The starting design is a nanobody modelled against a DUF4911 domain-containing protein from a Deltaproteobacteria bacterium. Structures and outcomes here are computed predictions, and binding has not been measured. Residues are numbered sequentially along each chain, without an antibody numbering scheme.

Target: MVVTRRVTDVVPIYLALPPREIAYVKFVFESYEGVAVVRTLDRHAAHLVVLVAPDFEADARAVVRSLAGEGACAETGPPAGFDGDWLGPED

Starting nanobody: EVQLVESGGGLVQPGGSLRLSCAASDYWSSINLIGWYRQAPGKGREFVAAINKDGGTEYADSVKGRFTISRDNSKNTVYLQMNSLRAEDTAVYYCAALAKLRTLRFYWGQGTQVTVSS

Predicted complex (target, then binder):
Amino acid sequence: MVVTRRVTDVVPIYLALPPREIAYVKFVFESYEGVAVVRTLDRHAAHLVVLVAPDFEADARAVVRSLAGEGACAETGPPAGFDGDWLGPED
Amino acid sequence: EVQLVESGGGLVQPGGSLRLSCAASDYWSSINLIGWYRQAPGKGREFVAAINKDGGTEYADSVKGRFTISRDNSKNTVYLQMNSLRAEDTAVYYCAALAKLRTLRFYWGQGTQVTVSS
């Protein structure tokens, strides 16, 4: 039982993907309630971050592997110059 | 484990319509997301449409307004109604389901050919 869970305790997974796949990839992760929240880091360069609850990291990485296997995305490091501020405006 | 059977593909003239079906033989209640991808010759596989357990839907921009995804839980089946078909819709259409039996993964059907030809 987790007594206290900080909202900011998340595992970030950075994804690069074609712009046409952004809505689909967000839909996939957000269809599993409680696993992850997806934020767009750069709509034009088509970078996303998947903010995963620590208890669900294995599931989230399984989804990433499946999506990468079909060519929808690739896992990356943080975009160049990104300072880790996921909570700011997406635009 | 999750077996998906597509049907409804065929040859149609531009402007025509087809309805694809995807029946899941087992584990329907374990499928959280199910939808359609397509692959044209010499191209990568591309997302078309998906529907989740809550009835939420998502479409590729290239098919919005022309294609409609729906589900019938009593038949364990998802449908893709394709209207106003164009030559660029020609592809093999694959049904895919995201489910967790032991691990969370995608399950794929074998595909059904859709050809739009004048």
């Amino acid at each position: 039982m987790v007594v206290t869970r900080r909202v900011t305790d998340v595992v970030p997974i950075y994804l690069a993907l074609p712009p046409r796949e952004i809505a689909y990839v967000k839909f996939v992760f957000e269809s599993y309630e409680g696993v992850a929240v997806v934020r767009t880091l750069d709509r034009h360069a088509a970078h996303l971050v998947v903010l995963v609850a620590p208890d669900f990291e294995a599931d989230a990485r399984a989804v990433v592997r499946s999506l990468a296997g079909e060519g929808a995305c690739a896992e990356t490091g943080p975009p160049a110059g990104f300072d880790g501020d996921w909570l700011g405006p997406e635009d | 484990e999750v077996q998906l059977v597509e049907s409804g593909g065929g040859l149609v003239q531009p402007g025509g319509s087809l309805r694809l079906s995807c029946a899941a033989s087992d584990y329907w209640s374990s499928i959280n997301l199910i939808g359609w991808y397509r692959q044209a010759p010499g191209k990568g596989r591309e997302f078309v449409a998906a529907i989740n357990k809550d009835g939420g839907t998502e479409y590729a921009d290239s098919v919005k307004g022309r294609f409609t995804i729906s589900r019938d839980n009593s038949k364990n089946t998802v449908y893709l109604q394709m209207n106003s078909l164009r030559a660029e819709d020609t592809a093999v259409y694959y049904c895919a389901a995201l489910a967790k039996l032991r691990t969370l993964r995608f399950y794929w059907g074998q595909g059904t050919q859709v050809t739009v030809s004048s």

The nanobody lies across two target helices. CDR1 and CDR2 cover the stretch from Ala23 to the loop residue Tyr32, while CDR3 reaches Tyr32, Asp59, Val63 and Ser66. From the binder's framework, Tyr37 hydrogen-bonds to target Tyr24 and Glu70, Phe47 rests on Tyr24, and Trp108 meets Glu70. Each round mutates the baseline, the best design so far.

## Round 1

E58D shortens a CDR2 residue lying on target Ala23 and Phe27, and L104Y enlarges a CDR3 residue touching target Tyr32, Asp59 and Val63. The pair is predicted to be very harmful. No reliable binding pose emerges; aspartate may fall short, or tyrosine may crowd its site.

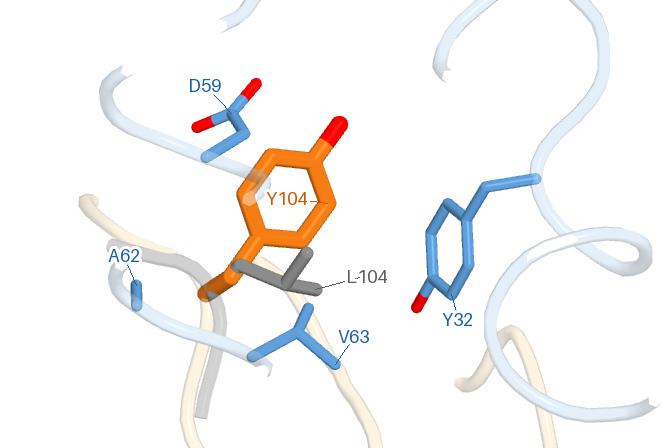
L104Y overlaid on the baseline pose near target Tyr32, Asp59 and Val63, with the old side chain gray, the new orange and target residues blue. These views use one predicted model apiece and draw its polar contacts as dashes; the description keeps to bonds found in a majority of the models.

## Round 2

L98D, L104T and R105T alter CDR3. Both leucines touch target Tyr32, Leu98 also through a backbone hydrogen bond, while Arg105 has no lasting contact. The set is predicted to be harmful. Its placement is uncertain, perhaps because polar groups replace two nonpolar contacts.

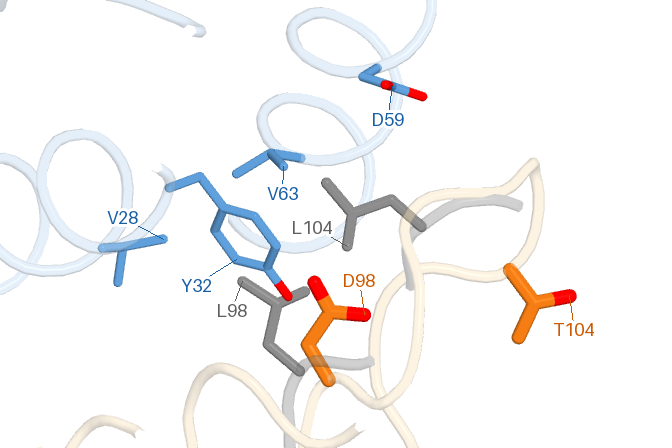
L104T and L98D overlaid on the baseline pose near target Val28, Tyr32 and Val63.

## Round 3

N52T replaces an asparagine that rests on target Phe27 and hydrogen-bonds to Ser31, and K100R replaces the lysine salt-bridged to target Asp59. The predicted effect is harmful, with no dependable pose. Arginine keeps the charge, so altered reach or hydrogen-bond geometry at either site may matter.

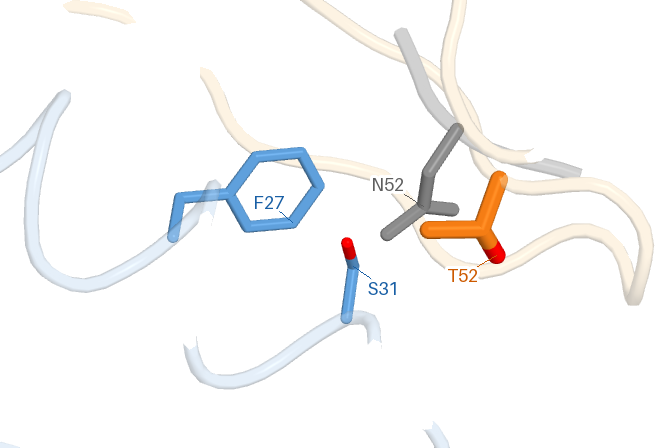
N52T beside target Phe27 and Ser31.

## Round 4

L33W, I51Y and N52V all border target Phe27: Leu33 also touches Val28, Ile51 only grazes the ring, and Asn52 bonds to Ser31. Together they are predicted to be severely harmful. The pose is unresolved. Valine's side chain cannot hydrogen-bond, and two added aromatics may not fit.

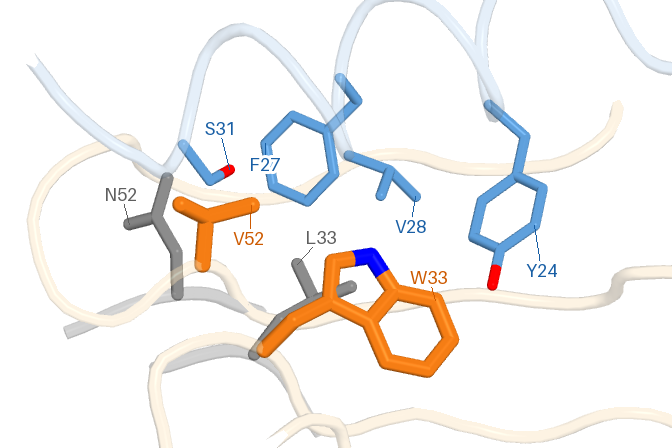
N52V and L33W overlaid on the baseline pose near target Phe27, Val28 and Ser31.

## Round 5

N32G removes a side chain touching target Tyr32. E58W and L104W put tryptophans where the binder meets target Phe27 and Val63, respectively. Substantial harm is predicted. The model cannot place this variant confidently, possibly because the large rings push the surfaces apart.

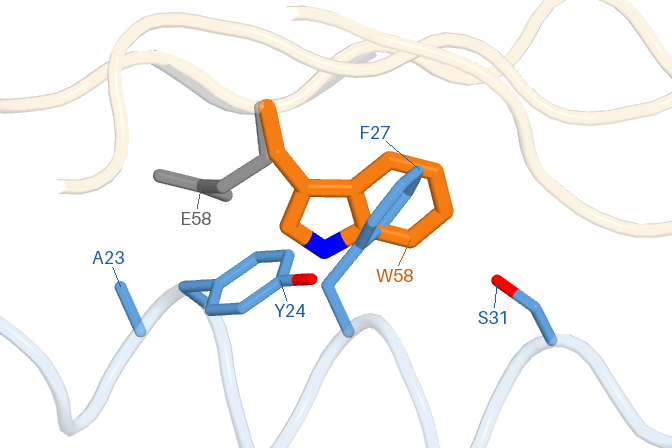
E58W overlaid on the baseline pose near target Ala23, Tyr24 and Phe27.

## Round 6

N32V, N52D and K100P change the binder's contacts with target Tyr32, Ser31 and Asp59, in that order. This combination is predicted to be very harmful and yields no trustworthy pose. Aspartate lacks asparagine's hydrogen-bond donor, while proline cannot form the salt bridge and restricts the backbone.

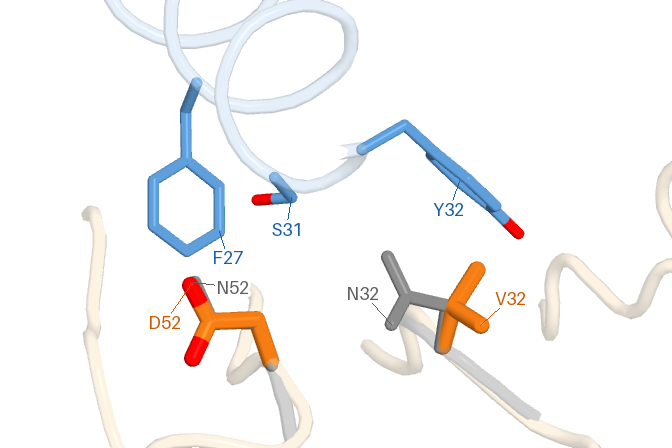
N52D and N32V overlaid on the baseline pose near target Phe27, Ser31 and Tyr32.

## Round 7

N32V returns, opposite target Tyr32, with A50Y, which enlarges an alanine lying against target Phe27. The prediction is again strongly harmful, and the docking is uncertain. A site that accommodates a methyl group may lack room for tyrosine.

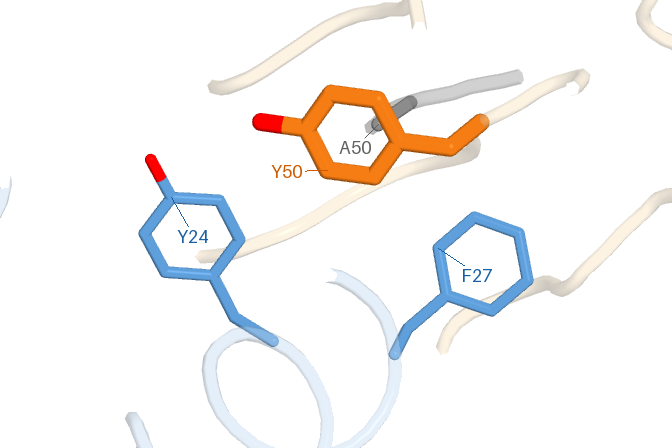
A50Y beside target Tyr24 and Phe27.

## Round 8

N32Q lengthens the residue on target Tyr32, while I51M and G56L change two that merely brush target Phe27. The trio is predicted to be harmless but no better, so the baseline stays. These contacts change little, consistent with the outcome, although binder Phe106 leaves target Ser66.

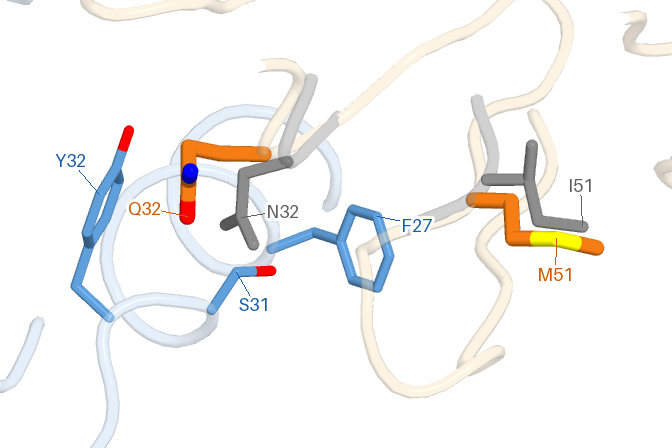
N32Q and I51M near target Phe27, Ser31 and Tyr32.

## Round 9

N32F and G56A revisit the positions touching target Tyr32 and skimming Phe27. They are predicted to be helpful and enter the baseline. Binder Phe32 contacts target Tyr32 and Glu33, and Ala56 now rests on Phe27. Added nonpolar contact at either site could explain the gain.

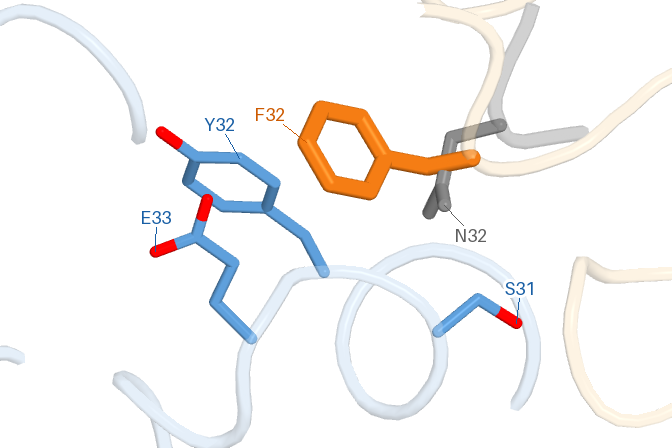
N32F beside target Ser31, Tyr32 and Glu33.

## Round 10

N52W and E58I replace residues on target Phe27, the former also bonded to Ser31, and L104Y changes the leucine on target Tyr32, Asp59 and Val63. The result is predicted to be highly harmful. No pose is convincing, which may reflect crowding and the loss of Asn52's hydrogen bond.

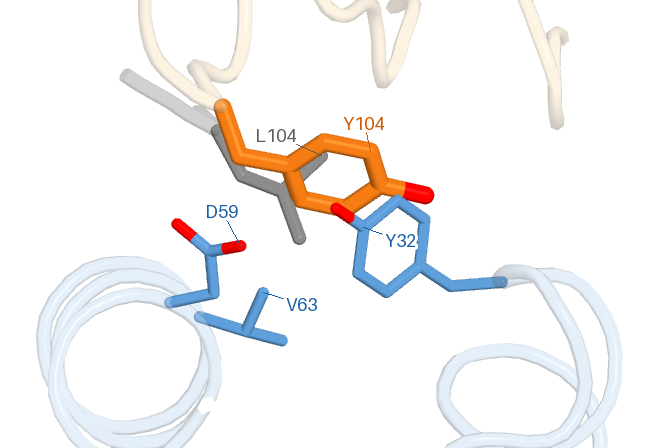
L104Y overlaid on the baseline pose near target Tyr32, Asp59 and Val63.

## Round 11

F32Y adds a hydroxyl to the ring on target Tyr32 and Glu33, and N52S shortens the residue on target Phe27 and Ser31. This pair is predicted to be harmful. The new tyrosine gains a hydrogen bond to Glu33, but Ser52 hardly reaches either partner and loses the bond to Ser31. That loss probably outweighs the gain.

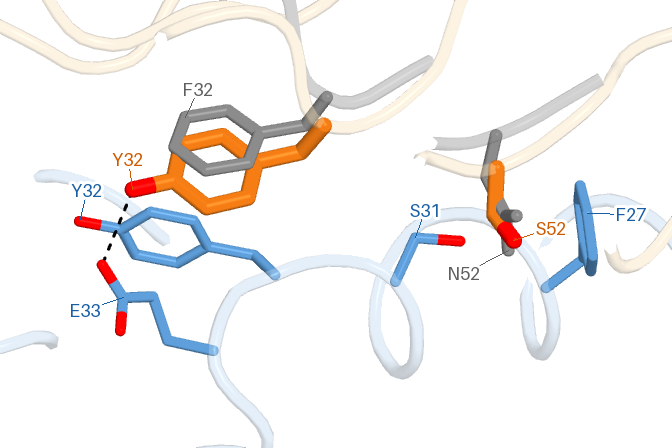
F32Y and N52S with target Phe27, Ser31, Tyr32 and Glu33.

## Round 12

F32Y, opposite target Tyr32 and Glu33, now accompanies N52F and E58R, both at residues contacting target Phe27. Marked harm is predicted, without a settled pose. Phenylalanine cannot keep the bond to target Ser31, and arginine adds length and reverses the charge.

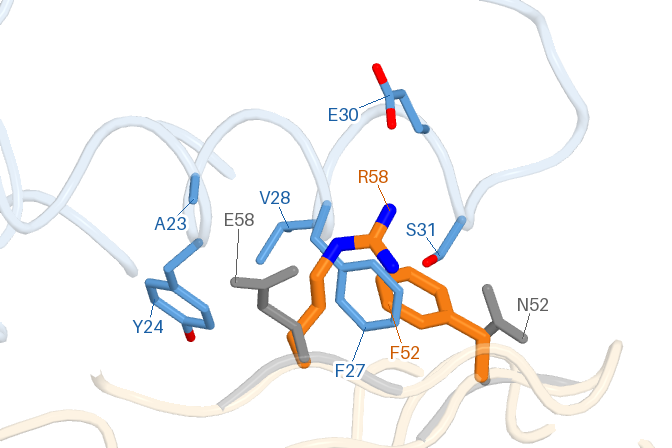
E58R and N52F overlaid on the baseline pose near target Ala23, Phe27 and Ser31.

## Round 13

S29D changes a CDR1 residue with no consistent contact, while N52D and K100P replace the partners of target Ser31 and Asp59. The three are predicted to be very harmful. As in round 6, the pose is unreliable, which points toward the two shared mutations without separating them.

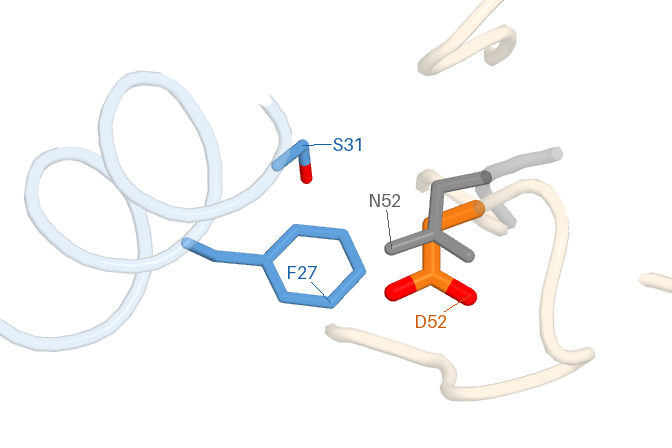
N52D beside target Phe27 and Ser31.

## Round 14

S29F changes the same non-contacting serine, A50G trims the alanine on target Phe27, and L98Y replaces a leucine that by now only grazes target Val28 and Val63. The set is predicted to be very helpful and becomes the baseline.

Tyr98 packs against both valines and Ser66, hydrogen-bonding to the serine. Binder Phe32 gains target Ser31, and Leu104 gains Ala62. Phe29 makes no stable contact, and Gly50 and Ala56 lose their hold on Phe27. Tyr98 filling space between the helices is the likeliest explanation, though it is not tested alone.

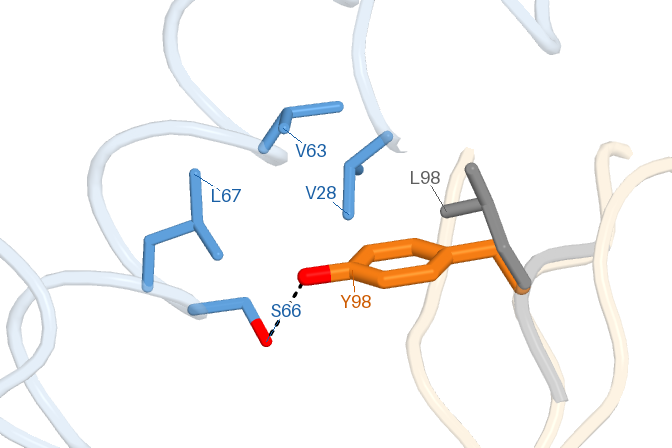
L98Y among target Val28, Val63, Ser66 and Leu67.

## Round 15

L33F enlarges the residue on target Phe27 and Val28, L104V shortens the one on Tyr32, Asp59, Ala62 and Val63, and F106E replaces the ring on Ser66 and Glu70. A helpful effect is predicted, and all three are carried forward.

Phe33 additionally reaches target Tyr24, Ala56 regains Phe27, and Tyr98 shifts its hydrogen bond from Ser66 to the Leu67 backbone. Val104 gives up Val63, and Glu106 keeps its predecessor's contacts but brings negative charge close to Glu70. Better aromatic packing may offset these apparent costs.

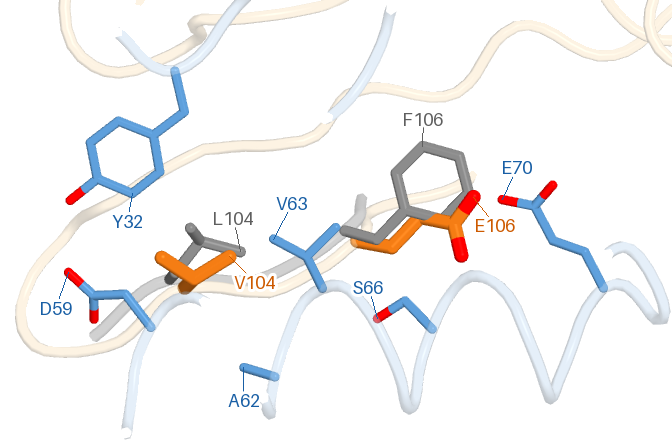
L104V and F106E near target Tyr32, Asp59, Ala62, Ser66 and Glu70.

## Round 16

F32L and F33L remove rings touching target Ser31 and Tyr32, and Tyr24, Phe27 and Val28, respectively. G50S adds a side chain at the edge of Phe27. These mutations are predicted to be severely harmful, leaving no credible pose. Earlier baselines tolerate Leu33, so losing both rings together, or adding the polar serine, may be responsible.

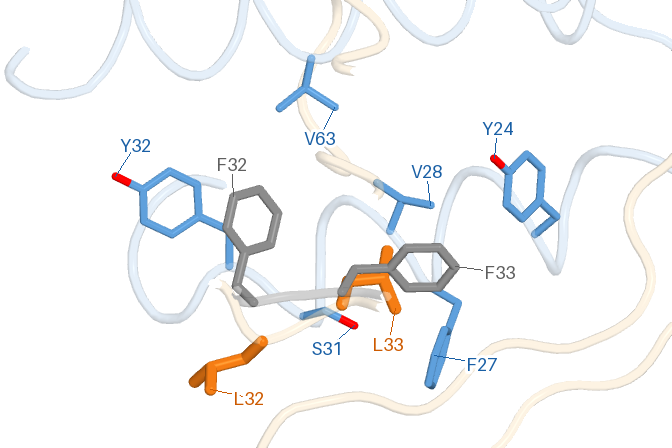
F33L and F32L overlaid on the baseline pose near target Tyr24, Phe27, Val28 and Tyr32.

## Round 17

K100P replaces the lysine paired with target Asp59, and V104L restores leucine against target Tyr32, Asp59 and Ala62. The pair is predicted to be very harmful. Leu104 recovers Val63, but Pro100 touches only Tyr32 and the salt bridge disappears. Phe33 also leaves Tyr24, and Tyr98 loses hydrogen bonds to Leu67 and Glu70. Since earlier baselines carry Leu104, proline is the likelier cause.

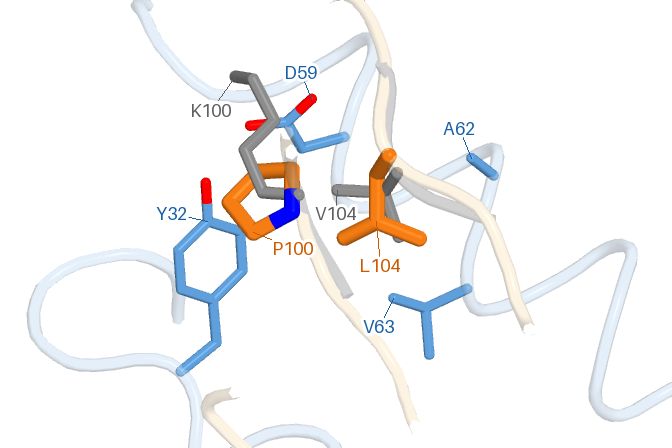
V104L and K100P near target Tyr32, Asp59, Ala62 and Val63.

## The resulting design

The best design comes from round 15 and carries S29F, N32F, L33F, A50G, G56A, L98Y, L104V and F106E. It is predicted to be much better than the start, with a confidently modelled interface.

Sequence: EVQLVESGGGLVQPGGSLRLSCAASDYWFSIFFIGWYRQAPGKGREFVAGINKDGATEYADSVKGRFTISRDNSKNTVYLQMNSLRAEDTAVYYCAAYAKLRTVREYWGQGTQVTVSS

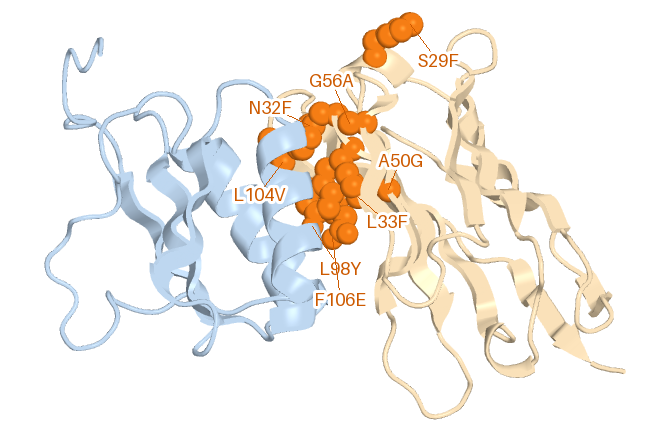
The final complex, with the target pale blue, the binder pale orange and side chains that differ from the start as orange spheres.

The predictions favor aromatic packing supported by a few polar contacts, although every round combines mutations, so individual roles are inferred. Binder Phe32 covers target Ser31 and Tyr32, and Phe33 covers Tyr24, Phe27 and Val28. Tyr98 spans Val28, Val63, Ser66 and Leu67, hydrogen-bonding to the Leu67 backbone and Glu70. Framework Tyr37, Phe47 and Trp108 remain against target Tyr24 and Glu70.

The predictions also favor keeping binder Asn52 for target Ser31, Lys100 for Asp59 and Glu58 against Phe27, since every variant replacing one fares worse. Small residues suit binder positions 50 and 56, and valine or leucine suits 104. Changes to avoid include large aromatics at 50, 52, 58 or 104, proline at 100, and stripping the rings from both 32 and 33.